A glycine on the exposed edge of a beta strand is the landmark of this site on acyl-CoA thioesterase. Its backbone is open for pairing, with helices on either side. The starting design, an 85-residue minibinder, laid one of its own strands along that edge.

Target sequence: MPGLQHEVNFRFLAQPTDVNFGGKVHGGMAMKWIDQAGYACAVAWSGAYCVTASVSGIQFVAPILIGDLVTVRARLIHTGRSSMHMAVDVLARDLRKGEHRLATSCVMVFVALDSPDGKPTPVPTWEPRNDAERQLQAQAKRLMDLSKEMEQLIDAGHVSDA

Starting binder: MKNFFDAFFNGDFENKIFKVKISTEDGTTTRTVNYSEVFEMIDDIEDKGYIIVLLIGDEDSLELKILDPDGRPMKITFELIKEKQ

In silico complex, binder last:
Amino acid sequence: MPGLQHEVNFRFLAQPTDVNFGGKVHGGMAMKWIDQAGYACAVAWSGAYCVTASVSGIQFVAPILIGDLVTVRARLIHTGRSSMHMAVDVLARDLRKGEHRLATSCVMVFVALDSPDGKPTPVPTWEPRNDAERQLQAQAKRLMDLSKEMEQLIDAGHVSDA
Amino acid sequence: MKNFFDAFFNGDFENKIFKVKISTEDGTTTRTVNYSEVFEMIDDIEDKGYIIVLLIGDEDSLELKILDPDGRPMKITFELIKEKQ
């Protein structure tokens, strides 16, 4: 049902096939997991086919190692007319030590389409329901504003062919 | 689907070749890479502590706007090399 589910969590063990030469999960594999979780959340909220429009503020904070319990959590934090903004986190926990750590974080934007090759279609409006969700939304909006400023600095500082 | 970002990270392009354009304050370089080399480049970004400020996809390209730890700007564009003339 559209407008009912605004969070998804994936949990699995990091496998030997996910890692690079040094035994750490590839950054690209973490990005794949983030995209899959964000997509699942966007489809669950909209009830529509979705495409990834952008990923902002990707930070690789800590490595993910073979055998870690990985949690990929996607949470809806803002809706436009046809767009959905997700806070997506990758958490890793060494099962022997019992502690977990933030490995990767970002904000993703998905757009709902009326068919796989169709046009943008409206999504249910999401509103925060408690102080924790309001805080998350406020933090995500601030991050998005900072990312836009950094994007403008990158565009202004780009001197490729002079 | 037509979204390059989704197709790329789902492995639909495993056998494809990409034109990579790296633009910095000092100029632009271009080279050809395969799918696994793109993952190696992302690993390098991770290892160097760079921030991916924006990652955005088009029909046949993916663009990363990046800041290094010193705040220096960089853009990396991956463009699918098309088969036709």

All structures and outcomes here are model predictions, and none has been checked in the lab. Every swap was made in the binder, starting from the best design so far.

## Round 1: Asn3 to Lys

Asn3, in the opening loop, hydrogen-bonded to the backbone of target Thr52. The Lys variant was predicted to bind neither more nor less strongly. Lysine found no lasting partner, but the first two binder residues settled against target residues 51 to 53, perhaps compensating.

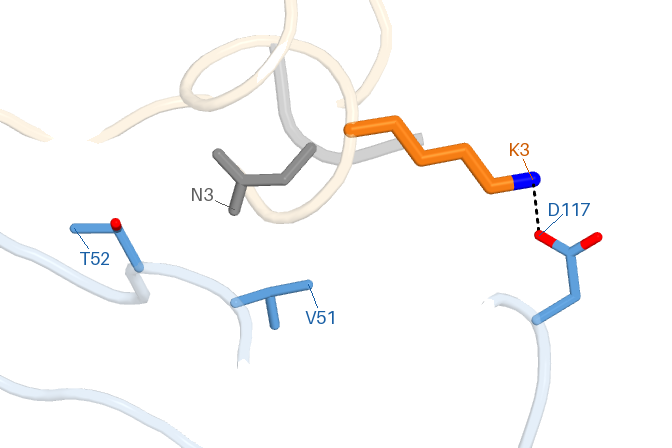
Asn3 to Lys near target Val51, Thr52 and Asp117, with the old side chain gray, the new one orange and the target blue. Only one of the repeated predictions is pictured each time, with dashes for its possible hydrogen bonds; only those that persist from model to model count as bonds in the text.

## Round 2: Met1 to Ile

Met1 only grazed target Pro116. Swapping it for Ile looked neutral in the model. Isoleucine brushed target Tyr39 and Tyr49 instead, trading one marginal contact for another.

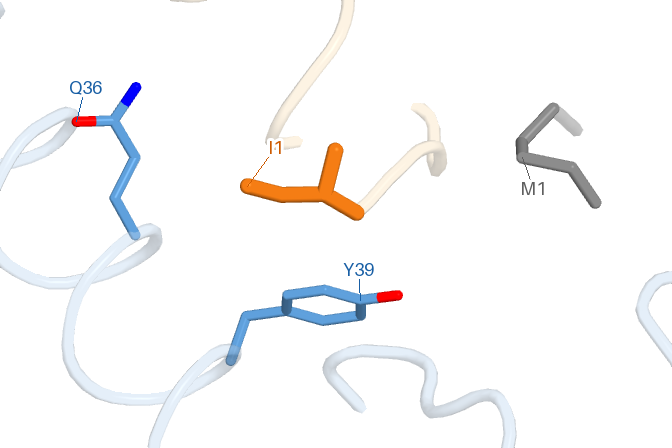
Met1 to Ile, with target Gln36 and Tyr39.

## Round 3: Val53 to Ala

Val53, on the pairing strand, made backbone hydrogen bonds with target Gly57 and rested against Ser147, Met150 and Ile154. Alanine probably made no difference to predicted binding. It kept the pairing and the Met150 contact, so valine's extra bulk seemed dispensable.

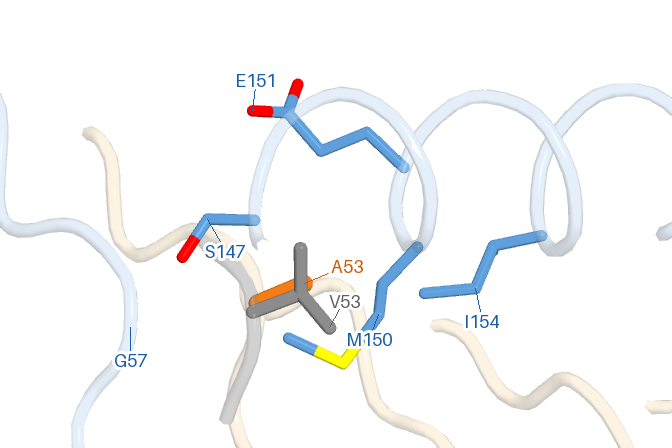
Val53 to Ala, with target Gly57, Ser147, Met150 and Ile154.

## Round 4: Leu55 to Trp

Leu55 paired backbone to backbone with target Val55. The Trp variant was computed to be a far weaker binder, and the model could not place it reliably. The large indole ring may not fit where the strands meet.

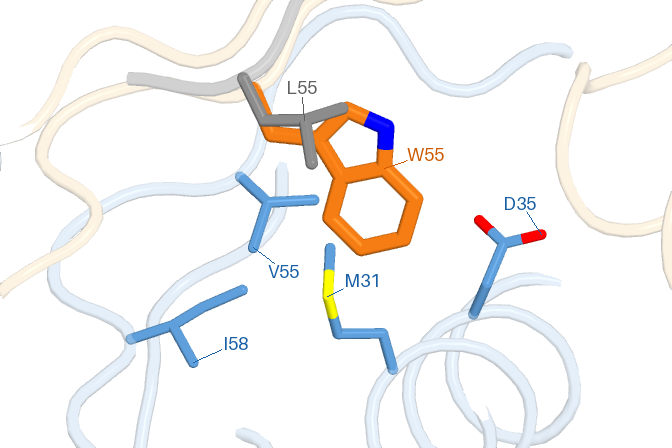
Leu55 to Trp, with target Met31, Asp35, Val55 and Ile58.

## Round 5: Glu25 to Tyr, Glu46 to Asn, Lys75 to Arg

Glu25 skimmed target Gly157 and Val159, Glu46 touched Phe60 and hydrogen-bonded to the Gly27 backbone, and Lys75 leaned on His158. Together, the swaps seemed neutral for predicted binding. Asn46 bonded to the target's Phe60 backbone and Arg75 formed a salt bridge with Asp161, while Tyr25 hardly engaged. Binder Ile42 lost its contacts, possibly cancelling any gain.

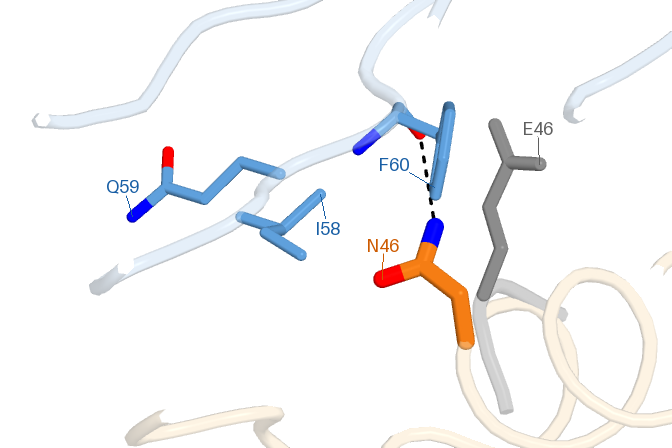
Glu46 to Asn, with target Ile58, Gln59 and Phe60.

## Round 6: Gly57 to Pro

The binder's own Gly57, at the end of the pairing strand, made only faint contact with target Ala53. Proline improved predicted binding and was carried forward. Its ring lay against target Thr52, and it may also have stiffened the strand's end.

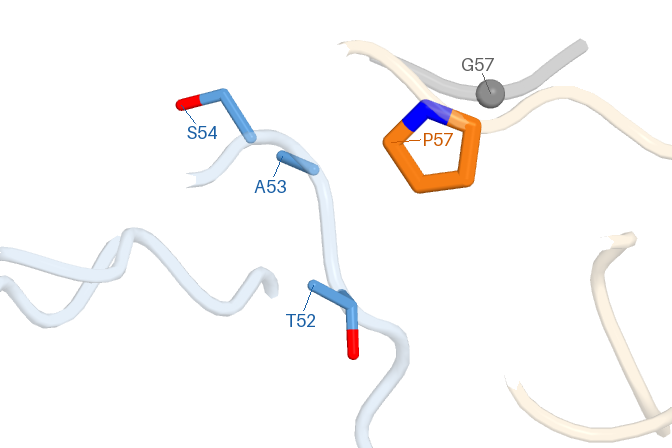
Binder Gly57 to Pro, with target Thr52, Ala53 and Ser54.

## Round 7: Glu46 to Met, Val53 to Ala, Lys65 to Leu

Glu46 and Val53 still held their original contacts. Lys65 lay along target Glu151 and Ile154, with salt bridges to Glu151 and Asp155. The triple variant was the stronger binder in the model, and all three swaps stayed.

Met46 touched target Phe60, Ala53 kept the strand pairing, and Leu65 met Met150 and Ile154. Nonpolar partners plausibly suit these greasy surfaces better than charged ones. Ala53 alone had been neutral earlier, but no single swap can take the credit.

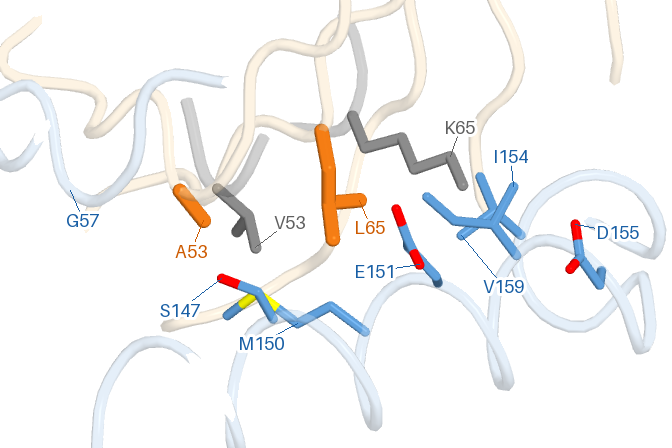
Val53 to Ala and Lys65 to Leu, with target Gly57, Met150, Glu151, Ile154 and Asp155.

## Round 8: Phe5 to Leu, Thr24 to Asp, Leu54 to Tyr

Phe5, in the first helix, nestled among target Asp35, Thr52, Val55 and Met108. Thr24 had no regular partner, and Leu54 touched Ser147 and Glu151. This set seemed to hurt predicted binding badly. Leu5 no longer reached target Val55 or Met108, Tyr54 lost Ser147, and Asp24 gained a backbone hydrogen bond to His158. Poorer packing at position 5 or 54 could explain the drop.

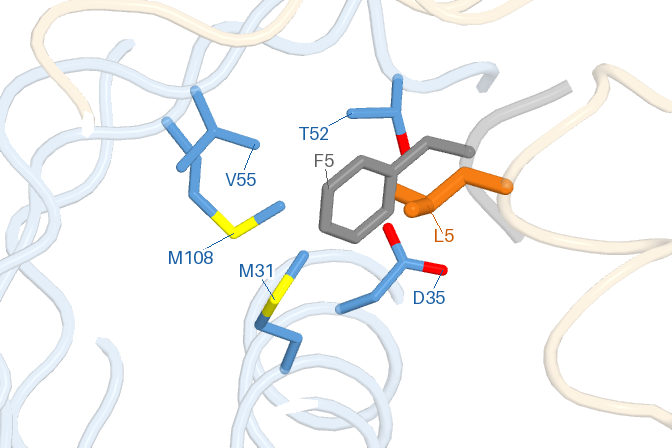
Phe5 to Leu, with target Asp35, Thr52, Val55 and Met108.

## Round 9: Glu25 to Tyr, Asp43 to Thr, Ala53 to Thr

Glu25 touched target Ala162, and Ala53 met Gly57 and Met150. Asp43, in the second helix, hydrogen-bonded to His26 and the Gly27 backbone. The swaps sharply impaired modelled binding. Tyr25 lost touch with the target, Thr53 kept alanine's contacts, and Thr43 gave up the His26 hydrogen bond. That lost bond is a suspect, as is a polar hydroxyl beside target Met150, but neither was isolated.

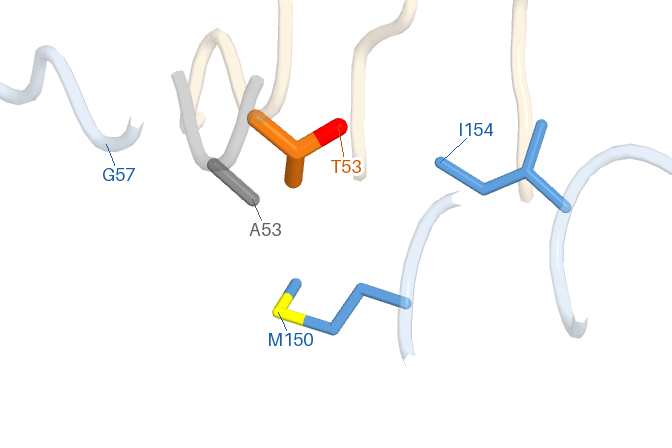
Ala53 to Thr, with target Gly57, Met150 and Ile154.

## Round 10: Phe5 to Ser, Asp6 to Ala, Thr24 to Asp

Phe5 sat in its four-residue niche, Asp6 lay close to the like-charged target Asp35, and Thr24 was free. The variant was predicted to bind about as well as the best design so far. Ser5 hydrogen-bonded to target Thr52, Ala6 removed the charge clash, and Asp24 touched nothing consistently. Less repulsion may have offset the missing ring. Tolerance of both Asp24 and a small residue at position 5 also cast suspicion on Tyr54 in round 8.

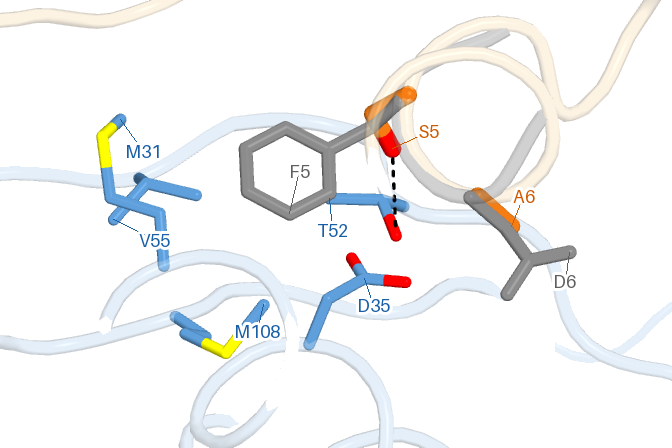
Phe5 to Ser and Asp6 to Ala, with target Asp35, Thr52, Val55 and Met108.

## Round 11: Thr77 to Ile

Thr77, on the binder's last strand, made no lasting contact with the target. The swap appeared neutral in the model. Isoleucine also stayed clear, presumably too distant to matter.

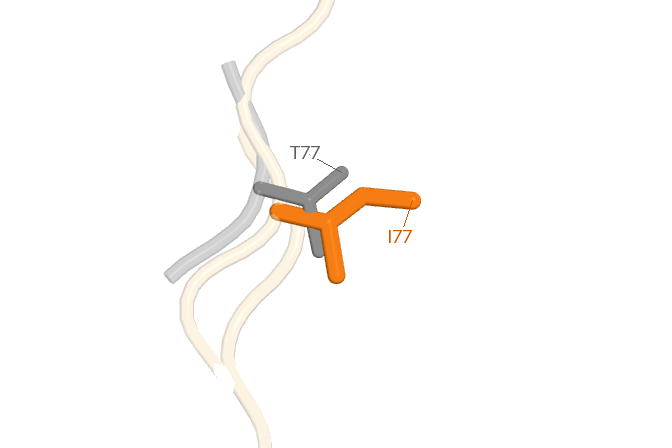
Thr77 to Ile, with no target residue close enough to draw.

## Round 12: Met1 to His

By now, Met1 rested on target Val51 and Leu113. Histidine improved predicted binding and was kept. It only brushed target Val51, Pro116 and Asp117, so its own contacts do not explain the gain. Elsewhere, binder Lys21 formed a salt bridge with target Asp161, while binder Phe39 and Ile42 reached His26 and Met31, respectively.

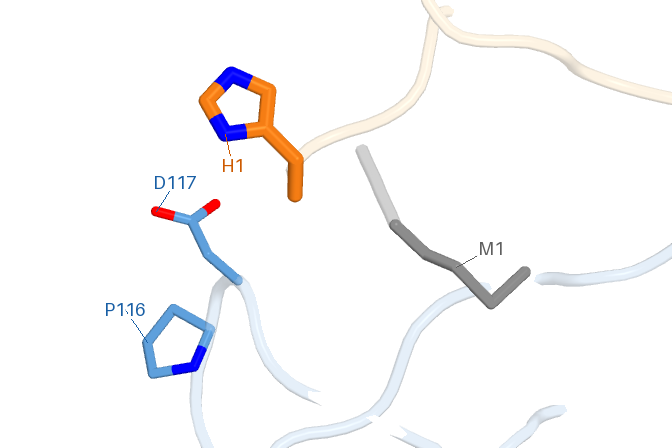
Met1 to His, with target Pro116 and Asp117.

## Round 13: Ala7 to Pro, Ile42 to Leu, Asp58 to Gly

Ala7 and Asp58 had no regular target partners, while Ile42 pressed against target Gly27 and Met31. This variant was a much weaker binder by prediction. None of the new residues held a contact, and the binder shifted, losing the Lys21 salt bridge. Lost packing or a disturbed backbone could be responsible.

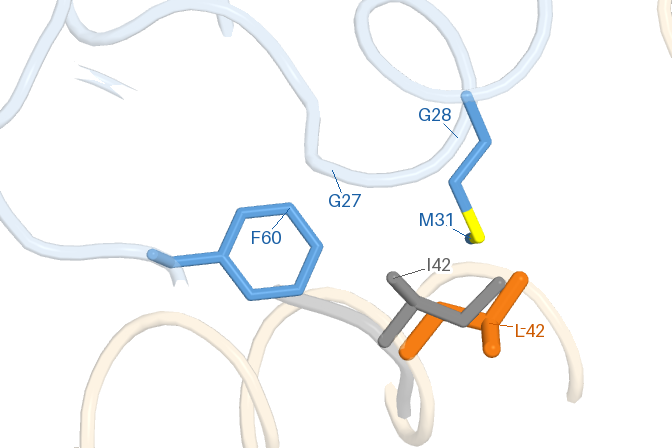
Ile42 to Leu, with target Gly27, Gly28, Met31 and Phe60.

## Round 14: Ala7 to Pro

Here Ala7, in the first helix and clear of the target, was changed alone. The swap seemed to hurt computed binding severely. Pro7 made no contact either, yet the binder moved again. Proline lacks the backbone hydrogen a helix needs, so it probably distorted this one, which alone could account for round 13.

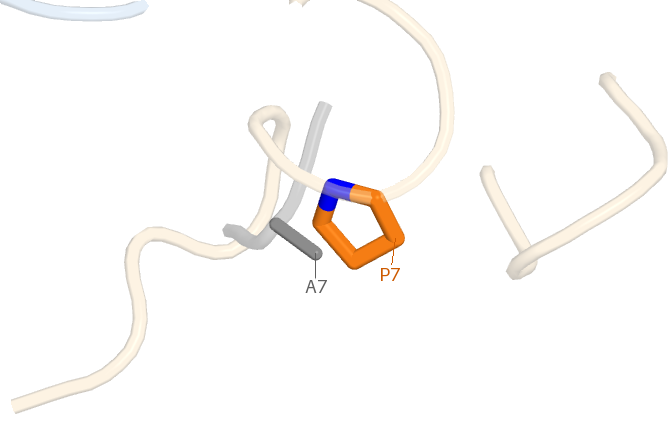
Ala7 to Pro, with no target residue within drawing range.

## Round 15: Phe5 to Ser

Phe5 now lay against target Asp35 and Val55. Serine on its own impaired predicted binding. It hydrogen-bonded to target Asp35 and touched Lys32, but left Val55. Unlike in round 10, Asp6 remained, consistent with charge relief having covered the ring's loss there, though the designs also differed at positions 1 and 24.

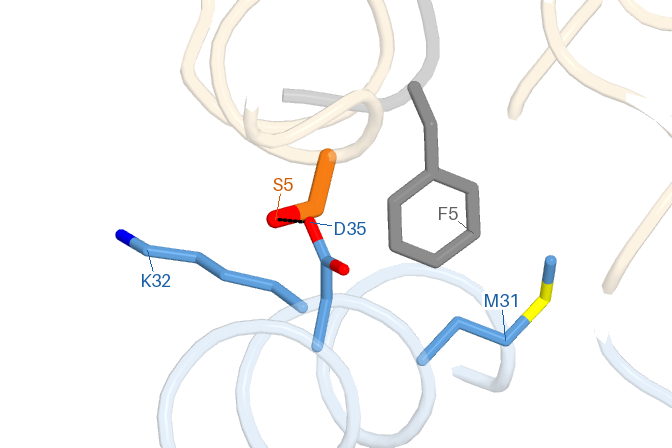
Phe5 to Ser, with target Met31, Lys32 and Asp35.

## Round 16: Asp6 to Pro

Asp6 hydrogen-bonded to target Thr52 while sitting near Asp35. The Pro variant was the weaker binder in the model. It removed the repulsion but lost the hydrogen bond and only grazed Asp35. Since alanine was tolerated in round 10, albeit with other swaps, proline's effect on the helix is a plausible cause.

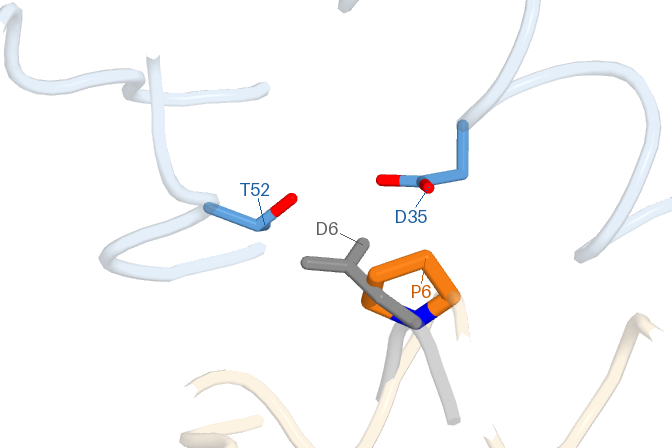
Asp6 to Pro, with target Asp35 and Thr52.

## What this target wants

The best design came from round 12 and carried His1, Met46, Ala53, Pro57 and Leu65. It was predicted to bind far better than the start, with a confidently modelled interface.

Final binder: HKNFFDAFFNGDFENKIFKVKISTEDGTTTRTVNYSEVFEMIDDIMDKGYIIALLIPDEDSLELLILDPDGRPMKITFELIKEKQ

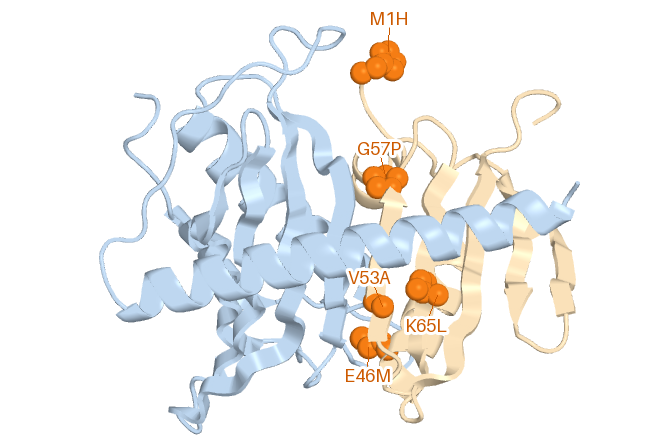
The final complex, with the target pale blue, the binder pale orange and changed side chains as orange spheres.

The predictions favor a binder strand that pairs, through positions 52, 53 and 55, with target Val55, Gly57 and Ile58. Ala or Val suits position 53, Leu suits 55, and Pro suits the strand's end at 57. They also favor nonpolar side chains on either side: Leu54 and Leu65 against target Met150 and Ile154, Met46 against Phe60, Ile42 against Met31, and Phe5 against Val55. Binder Asp43 supplies hydrogen bonds to target Asn20, His26 and Gly27. Several of these preferences rest on combined swaps, and the benefit of His1 remains unexplained.

The predictions argue against Trp at 55, proline at 6 or 7 in the first helix, and shrinking Phe5 to Ser on its own. More tentatively, they disfavor Tyr at 54 and Thr at 43 or 53.